Researcher: The target is ribosomal RNA small subunit methyltransferase E.

Target sequence: MQFVYSSEASLETIKVEGDIYKYLFKARREKIGSTVFFRNLKNNFIYSYEIFDISKKDANLRLIKKEEKIVEANNKLHIIWAIVDPKTIEKQLPYLNEIGVDKITFFYADYSQKNFKLNIEKFEKILINSSQQCGRSSIIKLEIIASLDEVLTSYKDSFVFNFSNNHINDKKDIKSIIVGCEGGFSPKELEKFTEEKTVGINSNLILRSETAVTTIAAKLIV

Starting binder: SDEIAFMDFYFALMRRNPGVRNMDQLEKAARDFIKDFTDPDDEGDRKFARDLFQAFKDLYRRFN

The two are predicted to dock like this:
Amino acid sequence: MQFVYSSEASLETIKVEGDIYKYLFKARREKIGSTVFFRNLKNNFIYSYEIFDISKKDANLRLIKKEEKIVEANNKLHIIWAIVDPKTIEKQLPYLNEIGVDKITFFYADYSQKNFKLNIEKFEKILINSSQQCGRSSIIKLEIIASLDEVLTSYKDSFVFNFSNNHINDKKDIKSIIVGCEGGFSPKELEKFTEEKTVGINSNLILRSETAVTTIAAKLIV
Amino acid sequence: SDEIAFMDFYFALMRRNPGVRNMDQLEKAARDFIKDFTDPDDEGDRKFARDLFQAFKDLYRRFN
């Protein structure tokens, strides 16, 4: 069920104005008596609001129903993603959100470009929009950790995606997995991984980093 | 101007125009789409139309 995001969802009345007013009343052509679904994405409630007043530049909506409705993937997956080009991340975030990834931790790998700066606020806006479209009751949790060493300290049980005779299809209990950037892992990084925690796919094809992340998400969640 | 609302508009544009395959086609569809709900004689609407049109181009480049 599609919804509109508002931090004010739960209040007895909401005044919509500005760009959301134009979207609802000019583009979507909502009218008095229409019901619009809202989520604040801070809780699991979906809120039904009825439009009761429309003015030239704003409208007033009244809460008529609330319902706790969790719309999440069945399996929680934490992806630990070596930082790639931010444009690549932004393009891929809606796909990962629809698949139902629970959390993404970004980190600077040895071959990550040091000048890549991630804009978490922008990522969150992309994820909020994605959830509005697909009906997910949350967004992917986002985190940045400075290095692989800190990743391995914080997430000791994580798997790593690389070439391996251990195929990802044979492990349904993977809760977190580390994925390399465009250049892969350095020799120094590879020394930190164990064979028991390394999984691959049943394919000789080399995947781009964002393709790997999306393939892993699909195989482990869907 | 709310960035989330601009994304809402963008995906509404793209759902209504599934044939868009390049920037020129996007710009044409965007102009027609924006004209449908803005008043060219209103200063606020002119600013909104310019901002939304630029946002549509930026979002198209980002997601395509």

Modeller: All structures and binding effects here are computed, not measured.

Researcher: What do S1N and D2R do at the binder's N-terminus?

Modeller: They are predicted to strengthen binding, making this variant the reference. Binder Asp2 only grazes target Asp19, whereas Arg2 packs against it and forms a salt bridge. Binder Asn1 just reaches target Lys125. Charge pairing plausibly helps, though neither mutation is tested alone.

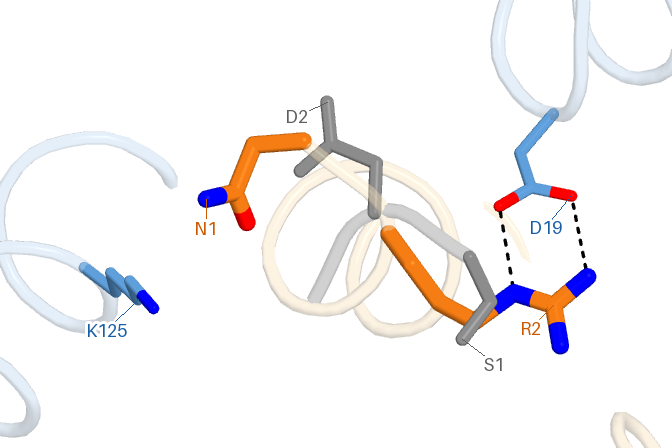
D2R and S1N near target Asp19 and Lys125, with old side chains gray, new ones orange and target residues blue. Throughout, dashed lines are the polar contacts of just the one model drawn; the text counts only contacts that most of the models share.

Researcher: How about I4Y, M7W and F9D in helix 1?

Modeller: Expect a much weaker binder, with no reliable placement. In the reference, Ile4 and Met7 lie against target Lys125 and its neighbours, while Phe9 meets target Lys22, Tyr23 and Ala27. Added bulk and charge may disrupt that packing.

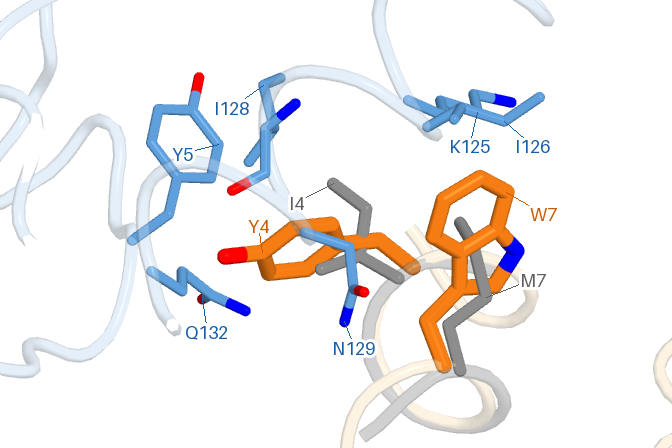
I4Y and M7W overlaid on the earlier pose, near target Tyr5, Lys125 and Ile126.

Researcher: And D8M with F9L, in the same helix?

Modeller: That pair is predicted to weaken binding. Binder Met8 trades aspartate's hydrogen bonds to target Asn129 and Gln132 for packing against Val4 and Gln132. Binder Leu9 keeps target Tyr23 but loses Lys22 and Ala27, suggesting that leucine cannot span what the ring covers.

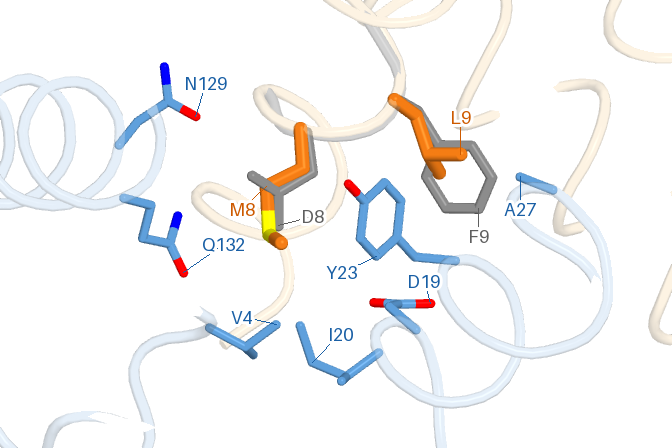
D8M and F9L beside target Val4, Tyr23, Ala27 and Gln132.

Researcher: What about F48W and R62K in helix 3?

Modeller: Predicted binding is essentially unchanged, so the reference stays. Binder Trp48 retains contact with target Lys22 and adds a hydrogen bond to Asp19, while binder Lys62 pairs with target Glu90. Losing the salt bridge from binder Asp36 to target Arg29 may offset those gains.

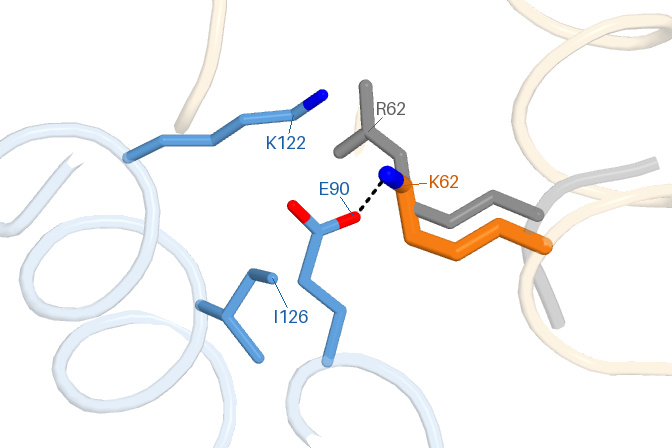
R62K near target Glu90, Lys122 and Ile126.

Researcher: What happens with A5I and F6H in helix 1, plus F63A in helix 3?

Modeller: The result is expected to be a weaker binder. Its Ile5 meets the same target residues as alanine, Asp19 and Ile20. Its His6 loses phenylalanine's contact with target Asp19, and its Ala63 merely brushes target Lys91. Replacing both phenylalanines may cost nonpolar packing.

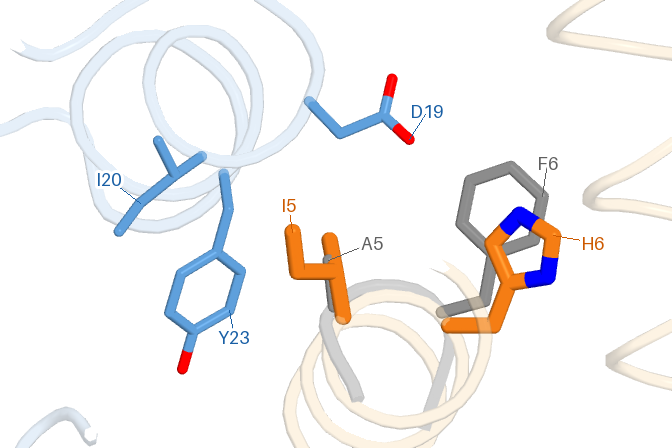
A5I and F6H beside target Asp19, Ile20 and Tyr23.

Researcher: Suppose helix 1 takes D8Y, F9Y and R15L.

Modeller: Binding is predicted to weaken sharply, and the pose becomes uncertain. The reference's Asp8 and Phe9 both sit against target Tyr23, so two tyrosines might crowd that spot.

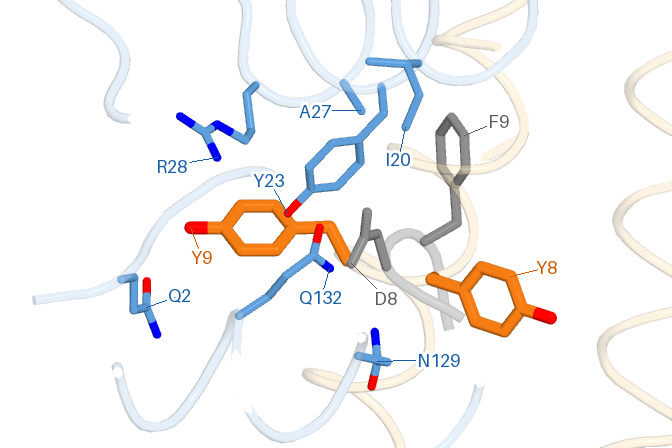
F9Y and D8Y overlaid on the earlier pose, around target Tyr23, Ala27 and Gln132.

Researcher: How does the round with N1S, F48D and R62Y go?

Modeller: It gives what should be a far weaker binder, with no dependable predicted pose. Binder Phe48 rests against target Lys22 in the reference. Aspartate cannot supply that broad nonpolar surface, but the other mutations could also matter.

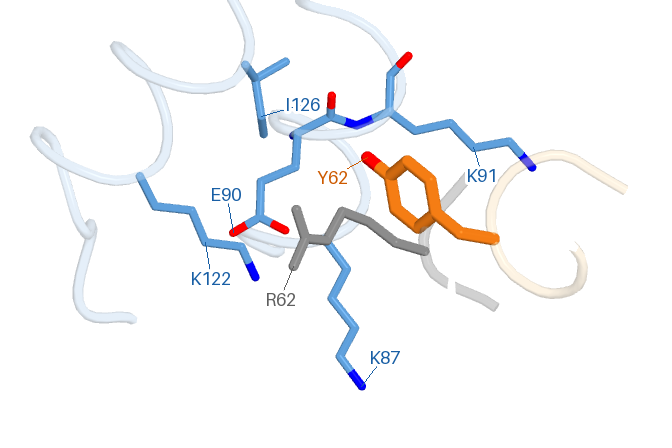
R62Y near target Lys87, Glu90 and Lys91.

Researcher: And N1Y, E3R and M7S, near the N-terminus?

Modeller: These are predicted to weaken binding greatly, leaving the placement unresolved. Binder Glu3 forms a salt bridge with target Lys125, which arginine would probably repel. Serine also lacks the reach of binder Met7 toward target Ile126.

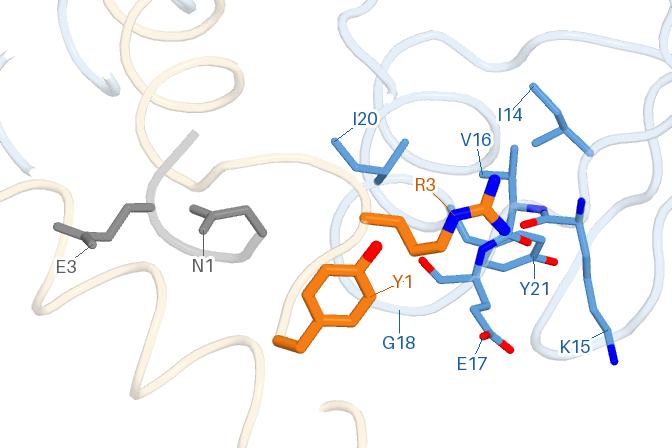
E3R and N1Y overlaid on the earlier pose, near target Glu17, Ile20 and Tyr21.

Researcher: What if M7W comes with R16L and F48Q?

Modeller: A much weaker binder is expected, without a trustworthy pose. Leucine cannot reproduce the hydrogen bond from binder Arg16, in helix 1, to target Ala27's backbone. The packing of binder Met7 and Phe48 may suffer too.

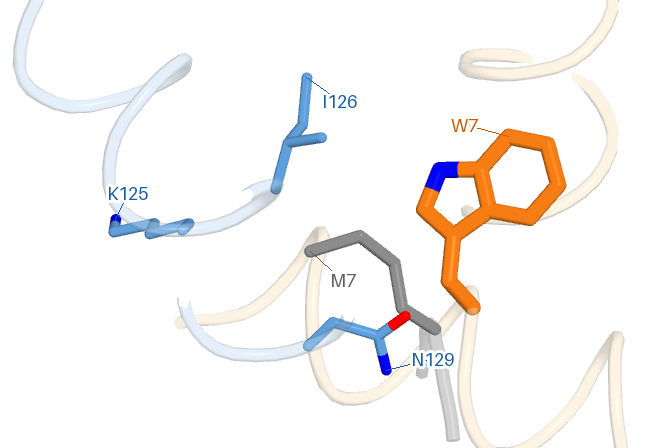
M7W overlaid on the earlier pose, beside target Lys125, Ile126 and Asn129.

Researcher: What does F63Y do alone?

Modeller: It is predicted to strengthen binding and joins the reference. Binder Phe63 only skims the surface, whereas Tyr63 settles against target Lys91 and Pro94. Binder Arg62 also gains contact with target Ile126, and binder Arg15 hydrogen-bonds to target Gln133. The longer side chain appears to seat this end better.

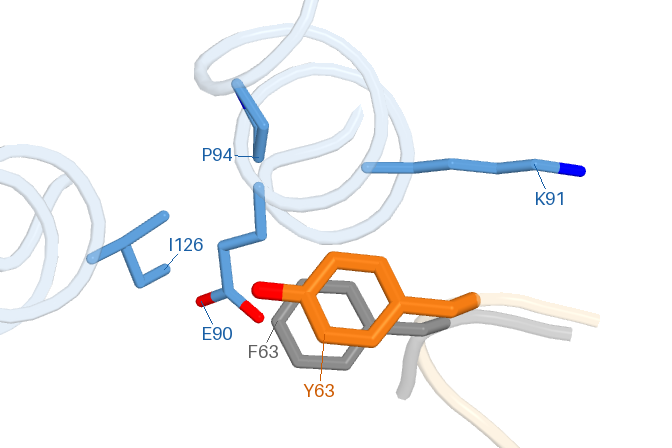
F63Y among target Glu90, Lys91, Pro94 and Ile126.

Researcher: How about D8E, with D45P and F48N in helix 3?

Modeller: Predicted binding weakens severely, and no clear pose emerges. Proline may distort the helix, asparagine removes a ring from beside target Lys22, and the longer glutamate may misalign the hydrogen bonds to target Asn129 and Gln132.

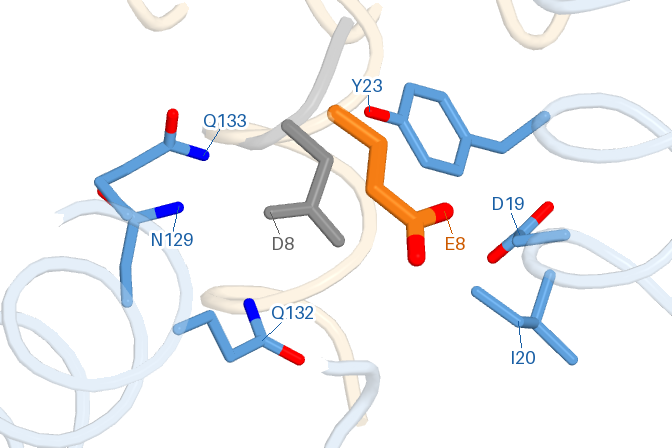
D8E overlaid on the earlier pose, near target Tyr23, Asn129 and Gln132.

Researcher: And D8M and F9L together with R62L?

Modeller: This is expected to be a far weaker binder. Its Met8 exchanges hydrogen bonds for packing, and its Leu9 again keeps only target Tyr23. Binder Leu62 gives up arginine's salt bridge to target Glu90 and contact with Ile126. Their separate costs are unclear.

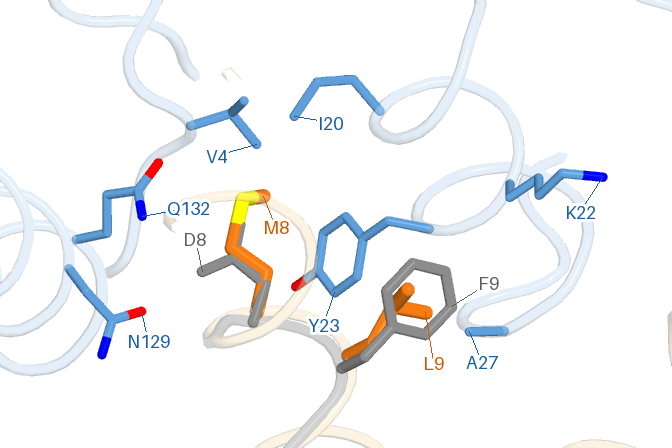
D8M and F9L among target Val4, Ile20, Lys22 and Tyr23.

Researcher: What about D8M with A12E in helix 1 and F37I in helix 2?

Modeller: Together they are predicted to strengthen binding greatly, and all enter the reference. Binder Met8 loses aspartate's hydrogen bonds but nestles among target Val4, Ile20, Tyr23 and Gln132. Where binder Ala12 hardly reaches target Tyr23, Glu12 forms a salt bridge with target Arg28. Binder Ile37 keeps target Lys26 and adds Ala27. No single mutation can take the credit, but F9L now looks the likelier liability in the earlier Met8 rounds.

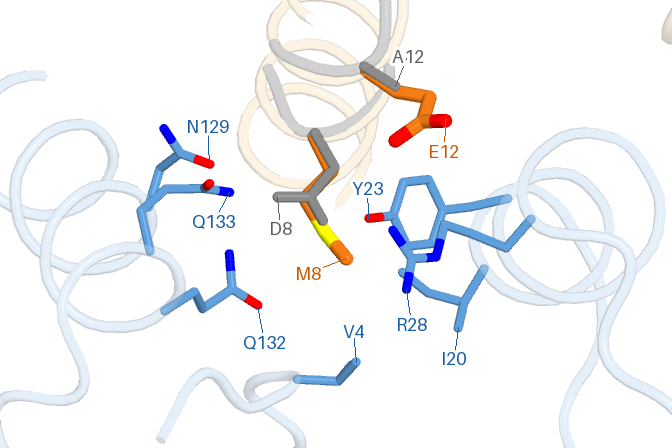
D8M and A12E near target Val4, Ile20, Tyr23 and Arg28.

Researcher: What follows from A5L, R16K and R62G?

Modeller: Modelled binding weakens substantially. Binder Leu5 gains target Ile20 while binder Met8 loses it, and binder Lys16 preserves the backbone hydrogen bond. Binder Gly62 drops the contacts with target Glu90 and Ile126, and its flexibility may loosen helix 3.

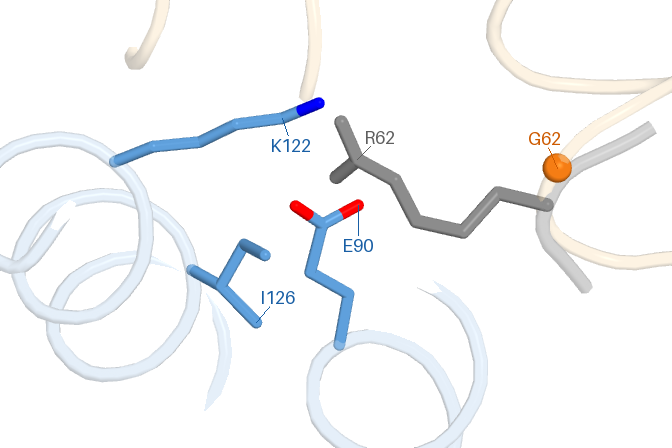
R62G beside target Glu90, Lys122 and Ile126.

Researcher: And F11D in helix 1, with R62L and Y63F?

Modeller: The variant is expected to be a stronger binder and becomes the reference. Binder Asp11 replaces phenylalanine's packing against target Asn129 with a hydrogen bond and also touches Gln133, plausibly suiting these polar amides. Binder Leu62 loses the salt bridge but lies against target Lys87 and Glu90, and removes a positive charge near Lys122. Binder Phe63 meets target Lys91 instead of Pro94. The contributions cannot be separated.

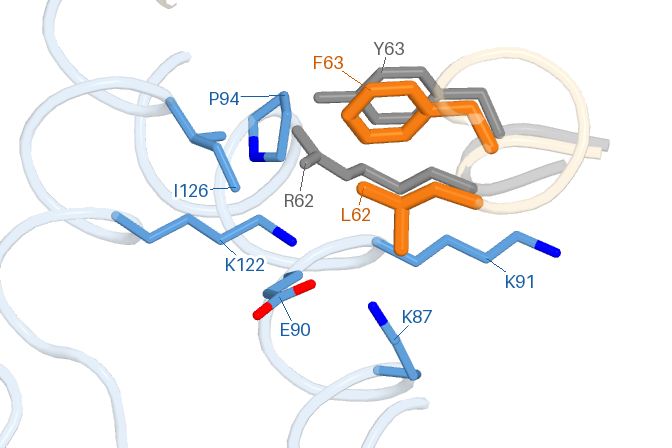
R62L and Y63F near target Lys87, Glu90, Lys91 and Pro94.

Researcher: Which variant ranks highest overall?

Modeller: That one, predicted to bind far more strongly than the start: NREIAFMMFYDELMRRNPGVRNMDQLEKAARDFIKDITDPDDEGDRKFARDLFQAFKDLYRLFN

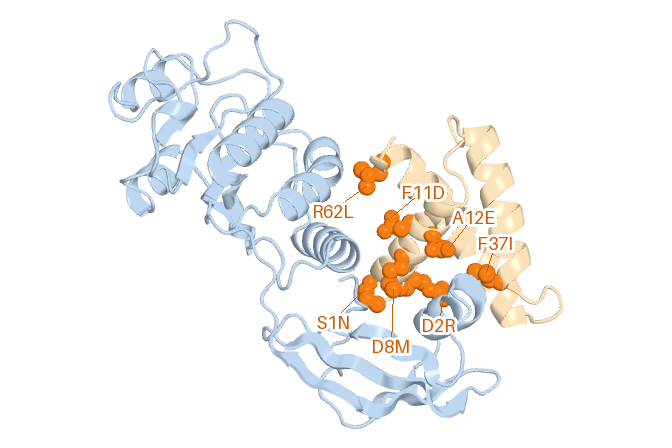
The final complex, with the target pale blue, the binder pale orange and side chains that differ from the start as orange spheres.

Researcher: So what does this target want from a binder?

Modeller: The predictions favor a nonpolar face on helix 1: Ile4 and Met7 against the target helix bearing Lys125, and Met8 and Phe9 around target Tyr23. They favor complementary charges around it, with binder Arg2, Glu3 and Glu12 facing target Asp19, Lys125 and Arg28, respectively. Binder Asp11 and Arg16 supply hydrogen bonds, while Ile37, Phe48, Leu62 and a ring at 63 extend the packing.

They disfavor variants that shrink binder Phe9, put tryptophan or serine at 7, reverse the charge at 3, make 48 small and polar, or put proline or glycine in helix 3. Each of those warnings comes from mutations made in combination.